# Reading a nanobody interface on a PilZ domain

An aspartate on one of the target's strands marks this binding site, presenting its negative charge to positive side chains on a nanobody (VHH). The target is a PilZ domain-containing protein from Nitrospirota. All structures and binding effects here are predictions from modelled interfaces, not measurements.

Target sequence: MEGRKHTRFAVQLPVSFSGDQLSDGGTILNVSAEGCAITSDTVVGVAVYLQLTMQLREREEPVQVDLAAVRWVSKSRFGVEFIKIRPEEGERLKKFVKVLESTT

Starting nanobody: QVQLVESGGGLVQAEGSLRLSCLVSGDSFSLRNYGWYRQAPGKQREFVARILFDGGTKYADSVRGRFTISKDNSKKTLYLQMGSLQPEDTAVYYCRLLANRIYWGQGTQVTVSS

Numbering is sequential along each chain and follows no antibody scheme. The target's aspartate is Asp24, and in the starting model it forms salt bridges with Arg50 and Lys58 of the binder's CDR2 loop. CDR1 reaches the target's Gly26 and Glu58, while CDR3 meets its Thr27, Leu29 and Asp41. Each variant is compared with the baseline, the best design so far.

## The CDR2 contacts and the rim

F53Y makes predicted affinity much lower. The binder's Phe53, in CDR2, rests against the target's Pro14, Val15, Ser16, Thr53 and Gln55, whereas the tyrosine variant cannot be placed reliably on the target. The only addition is a hydroxyl, which suggests that the ring tip lacks either room or a polar partner.

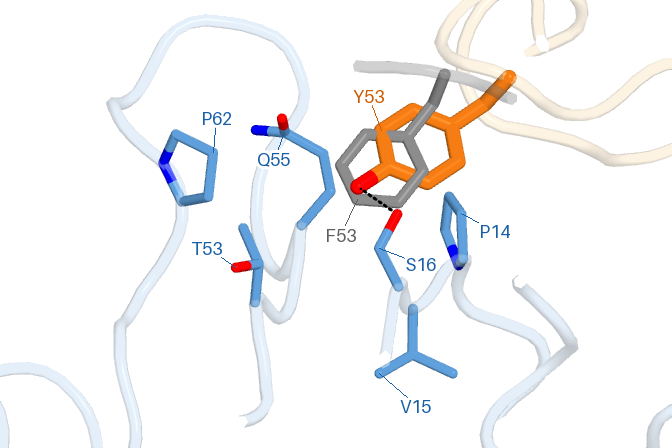
F53Y, with the old side chain in gray, the new in orange, and target residues Pro14, Val15, Ser16, Thr53, Gln55 and Pro62 in blue. The close-ups each come from a single predicted structure, whose polar contacts are dashed; a bond that most other predictions lack is treated as absent in the text.

With R101K, predicted affinity is about the same. Arg101 in CDR3 only grazes the target's Gln12, and lysine makes no lasting contact. Exchanging one positive side chain for another at the rim appears to matter little, and the baseline keeps arginine.

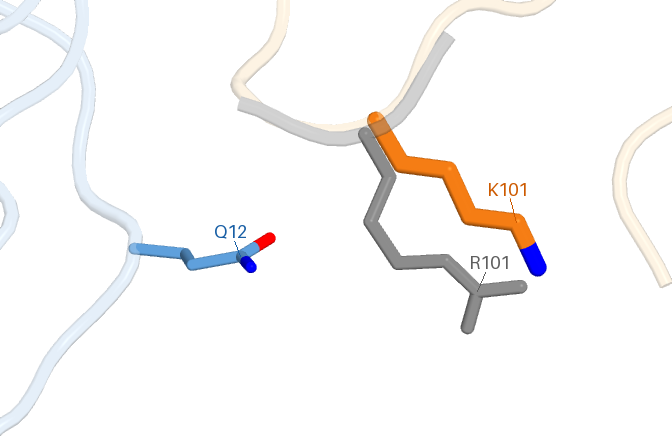
R101K beside the target's Gln12.

F53T gives a far lower predicted affinity. The CDR2 ring that lay across the target's Pro14 patch is gone, and no dependable binding pose emerges. Threonine is short and partly polar, so it probably cannot cover the same surface.

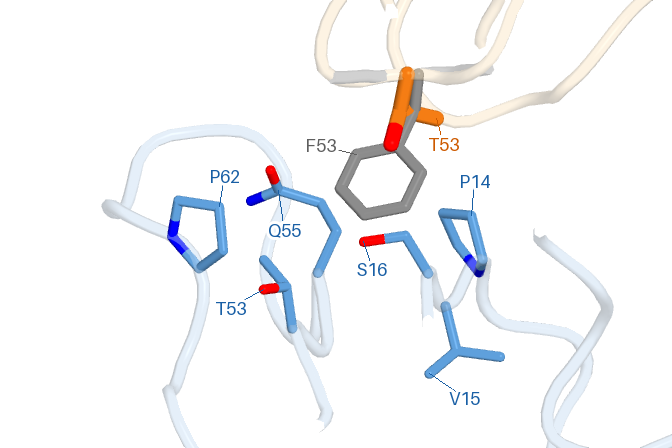
F53T laid onto the earlier design's pose, with target residues Pro14, Val15, Ser16, Thr53, Gln55 and Pro62.

For R50Y, predicted affinity is much lower. The binder's Arg50 both leans on the target's Asp24 and pairs with its charge; with tyrosine, the model of the complex becomes uncertain. A neutral ring offers bulk but no salt bridge, making the lost charge a likely cause.

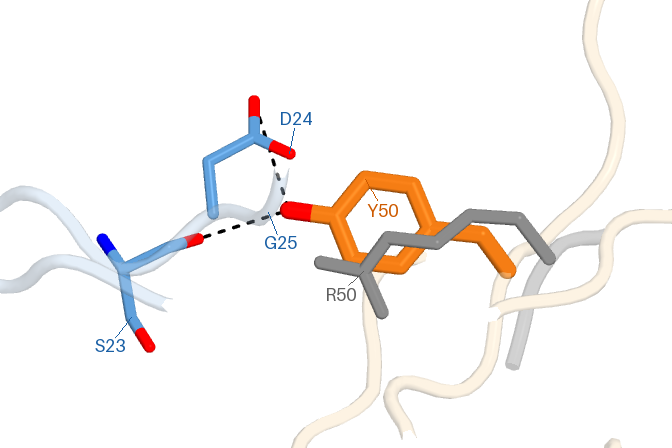
R50Y near the target's Ser23, Asp24 and Gly25.

S28H lowers predicted affinity. Ser28 in CDR1 makes only glancing contact with the target's Glu58, yet the histidine variant has no well-defined pose. So faint a contact does not explain the result.

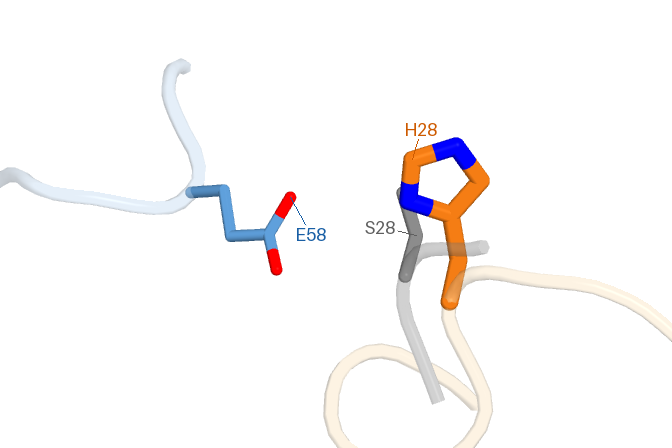
S28H and the target's Glu58.

Predicted affinity is far lower with F53Q. The CDR2 phenyl ring gives way to a flexible chain ending in an amide, and the binder no longer settles convincingly on the target. Burying an amide is costly unless it finds hydrogen-bond partners, which the side chains of the target's Pro14 and Val15 cannot supply.

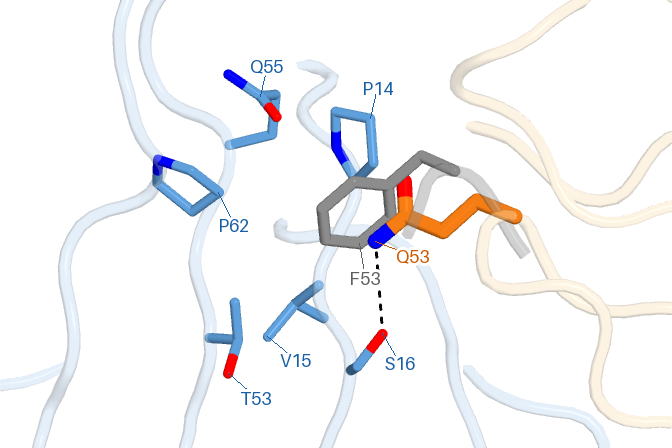
F53Q among target residues Pro14, Val15, Ser16, Thr53, Gln55 and Pro62.

R50H leaves predicted affinity much lower. Where the binder's arginine paired with the target's Asp24, histidine yields no trustworthy arrangement. It is shorter and mostly uncharged near neutral pH, so it plausibly lacks both the reach and the charge for that salt bridge.

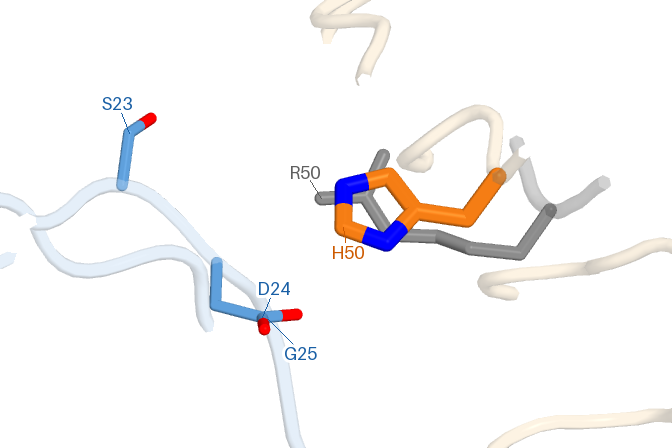
R50H with the target's Ser23, Asp24 and Gly25.

The F53I variant has a far lower predicted affinity. Isoleucine keeps this CDR2 position hydrophobic, but the fit against the target's Pro14 patch is replaced by an uncertain pose. Taken with tyrosine, threonine and glutamine, this suggests that the patch prefers a flat ring without a polar tip. The starting design is still the baseline.

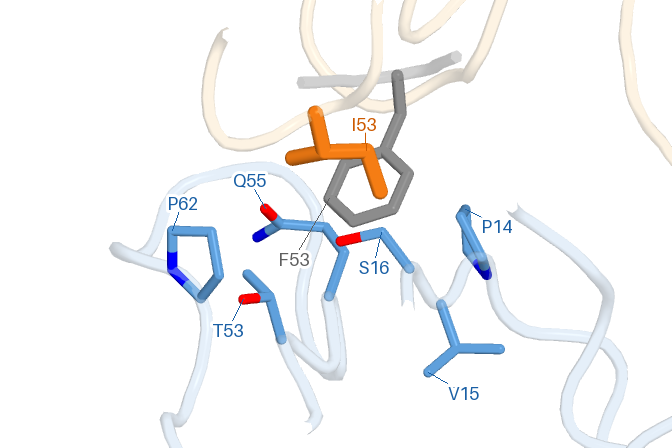
F53I with target residues Pro14, Val15, Ser16, Thr53, Gln55 and Pro62.

## Around the target's Asp24 and Asp41

With R96T, predicted affinity is higher. Arg96 in CDR3 formed a salt bridge with the target's Asp41, while threonine has no consistent target contact. The binder's Arg50 now bridges to Asp41 as well as Asp24, and its Ala99 gains a backbone hydrogen bond to the target's Thr27, although its Asn100 loses contact with the target's Leu29.

One reading is that removing a long, charged side chain lets the surrounding residues fit better. A substitution can thus help without making a contact itself, and R96T enters the baseline.

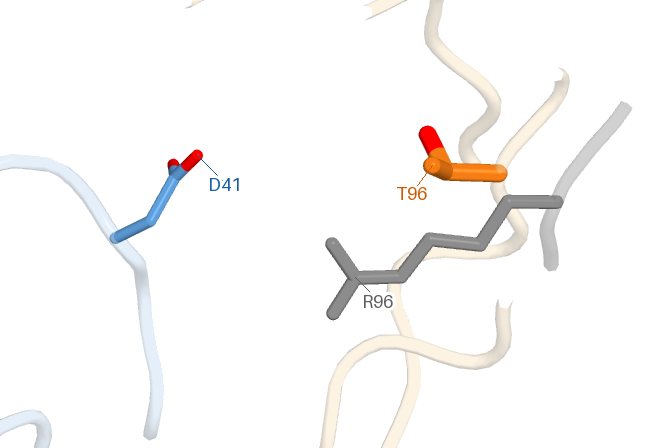
R96T beside the target's Asp41.

L52K sends predicted affinity much lower. Leu52 in CDR2 lies against the target's Asp24 and Gly25, and with lysine the binder's position is unresolved. Glycine leaves the strand's backbone open to close packing, so a nonpolar cover probably suits this spot better than another charge, even beside an aspartate.

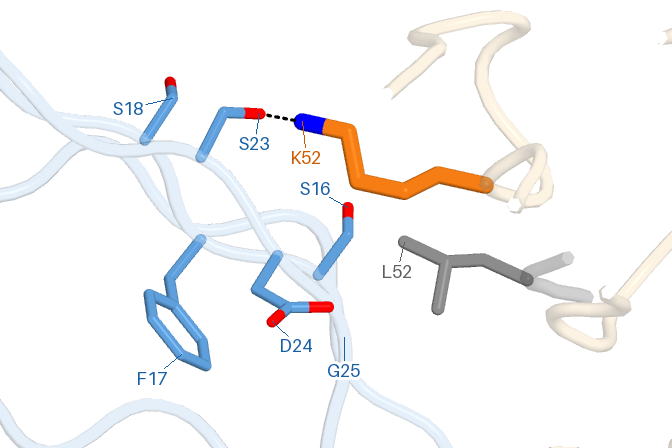
L52K with the target's Ser16, Phe17, Ser18, Ser23, Asp24 and Gly25.

R50K gives a higher predicted affinity. The binder's lysine keeps the salt bridges to the target's Asp24 and Asp41. It gives up arginine's packing against Asp24, which the binder's Lys58 now picks up. Unlike tyrosine or histidine, lysine retains a full positive charge, and its smaller tip may fit more easily between the acids. The baseline is now R96T+R50K.

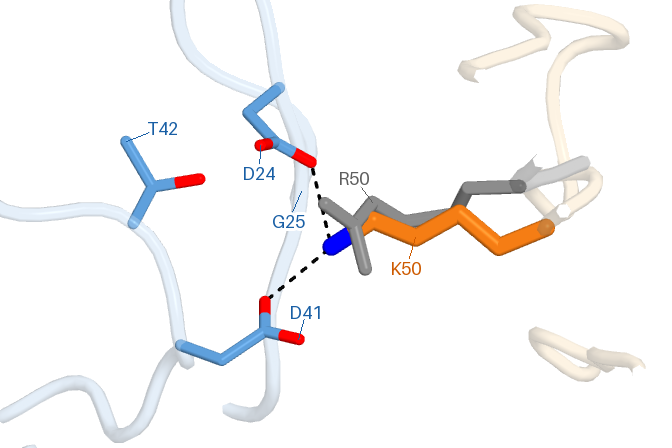
R50K with the target's Asp24, Gly25, Asp41 and Thr42.

## Polar contacts along the strands and loops

Predicted affinity is much lower for A99D. Ala99 in CDR3 makes a backbone hydrogen bond to the target's Thr27, whereas aspartate merely brushes that residue and the target's Gln12. The binder's Asn100 also loses its packing on Gln12.

New contacts appear, from the binder's Phe53 to the target's Pro62 and from the binder's Arg101 to the target's Asp41, but they do not compensate. A backbone bond can depend on its side chain: a larger, charged group probably keeps the loop from lying close to the strand.

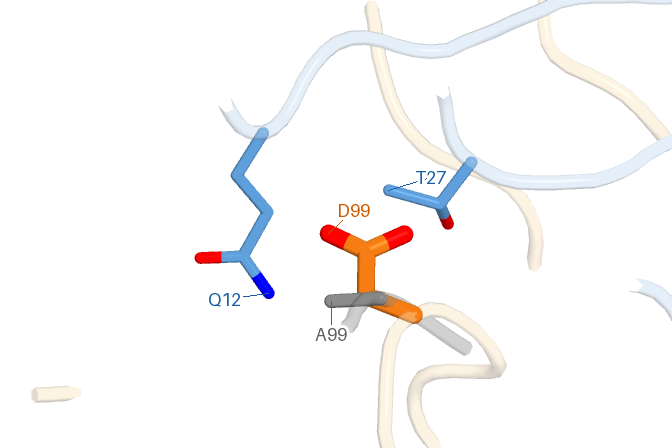
A99D near the target's Gln12 and Thr27.

N33D results in a far lower predicted affinity. Asn33 in CDR1 hydrogen-bonds to the backbone of the target's Gly26, and the aspartate variant finds no reliable pose. The two side chains have nearly the same shape, but only asparagine can ordinarily donate a hydrogen bond. Losing that donor, or adding negative charge near an acidic surface, could account for the drop.

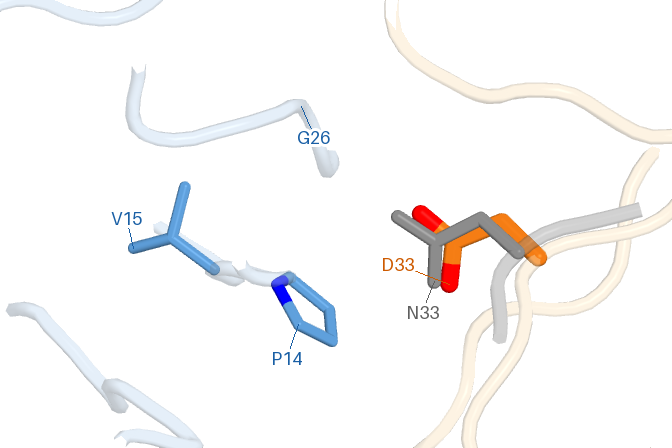
N33D with the target's Pro14, Val15 and Gly26.

For D54Y, predicted affinity comes out much lower. Asp54 in CDR2 hydrogen-bonds to the target's Ser16; tyrosine lies against the serine but loses the bond. Its hydroxyl may sit too far from the backbone to meet the same partner.

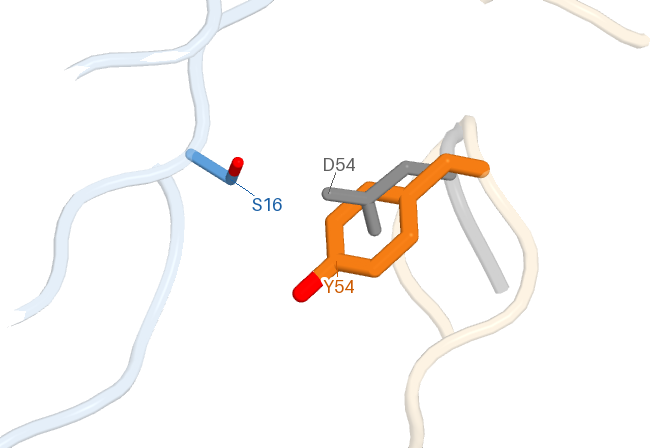
D54Y beside the target's Ser16.

K50H makes predicted affinity far lower. The binder's Lys50 bridges to the target's Asp24 and Asp41, and histidine leaves the complex poorly defined. Histidine has now fared badly here in two backgrounds, strengthening the inference that this position needs a long, positively charged side chain.

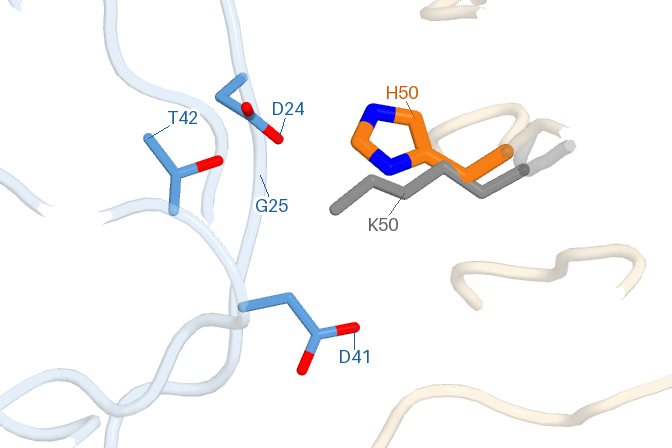
K50H with the target's Asp24, Gly25, Asp41 and Thr42.

With D54H, predicted affinity is higher. The CDR2 histidine preserves aspartate's hydrogen bond to the target's Ser16 and also packs against that residue. Aspartate supplied the bond and tyrosine the packing, so a compact polar ring seems to help by supplying both. D54H is carried into the baseline.

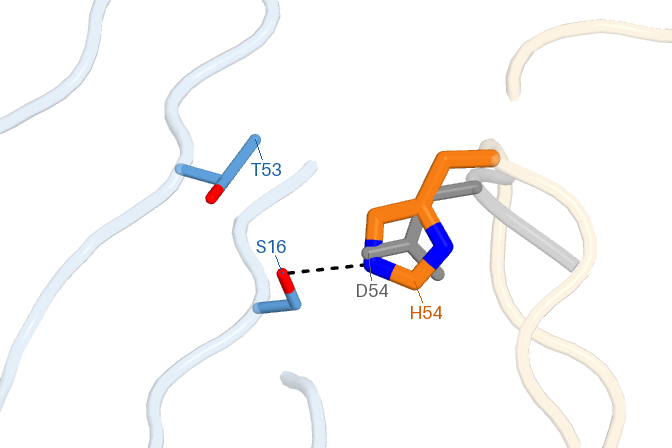
D54H near the target's Ser16 and Thr53.

The N100L variant has a much lower predicted affinity. Asn100 in CDR3 rests on the target's Gln12, and leucine extends that contact to the target's Thr27 and Leu29. However, the binder's Leu98 loses its backbone hydrogen bond to Thr27. As with A99D, added contacts apparently fail to repay a disturbed backbone pairing.

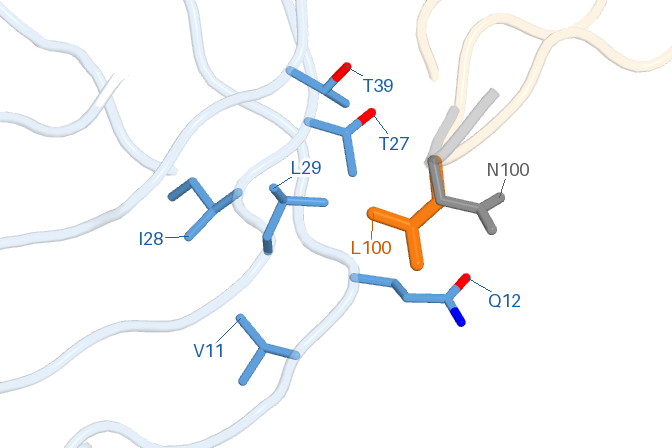
N100L among the target's Val11, Gln12, Thr27, Ile28, Leu29 and Thr39.

S28T leaves predicted affinity essentially unchanged. Serine and threonine at this CDR1 position both just skim the target's Glu58. An added methyl group seems tolerable where histidine was not, but it brings no clear gain, so serine stays.

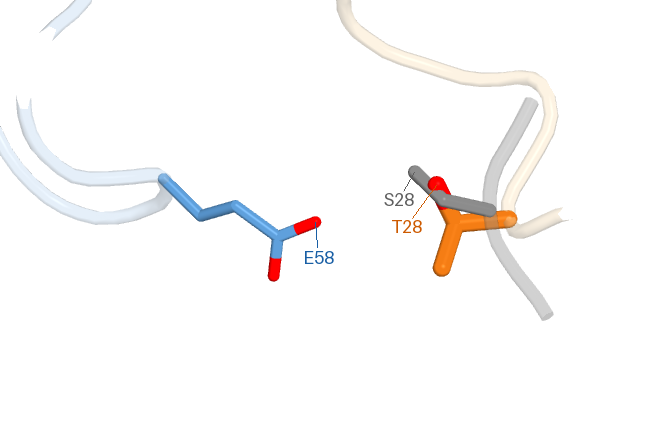
S28T and the target's Glu58.

## The whole interface

The best design overall is R50K+D54H+R96T. Its predicted affinity is much higher than that of the starting nanobody, and its interface is modelled with confidence.

Final nanobody: QVQLVESGGGLVQAEGSLRLSCLVSGDSFSLRNYGWYRQAPGKQREFVAKILFHGGTKYADSVRGRFTISKDNSKKTLYLQMGSLQPEDTAVYYCTLLANRIYWGQGTQVTVSS

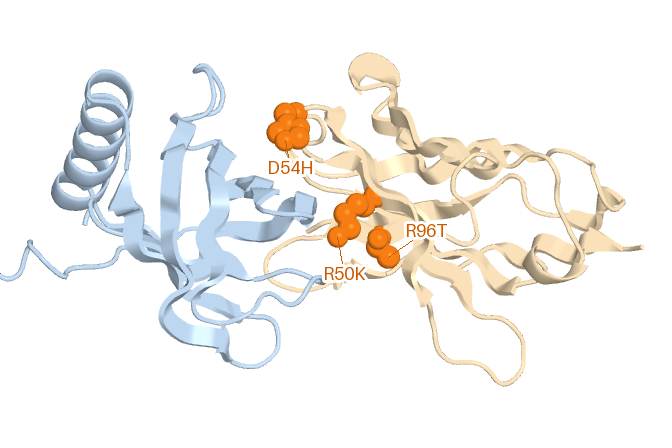
The final complex, with the target in pale blue, the binder in pale orange, and the side chains changed by R50K+D54H+R96T as orange spheres.

The predictions favor a binder anchored by CDR2. Phenylalanine is the preferred residue among those tried at binder position 53, covering the target patch around Pro14 and Val15, while the binder's nonpolar Leu52 covers the target's Asp24 and Gly25. Binder position 50 favors a long positive side chain, lysine over arginine, facing the target's Asp24 and Asp41, with the binder's Lys58 also engaging Asp24. At binder position 54, histidine offers both a hydrogen bond and packing to the target's Ser16.

Around that core, the predictions favor intact hydrogen bonds from the binder's Asn33 to the target's Gly26, and from the binder's Leu98 and Ala99 to the target's Thr27. Threonine does better than arginine at binder position 96, leaving the target's Asp41 to the binder's Lys50 and a hydrogen bond from its framework Tyr37. Conservative substitutions at binder rim positions 28 and 101 change little.

On the binder, the predictions argue against removing the charge at 50, adding one at 33, 52 or 99, altering the ring at 53, or placing histidine at 28. They also disfavor extra packing that costs a hydrogen bond, as tyrosine does at 54 and leucine at 100.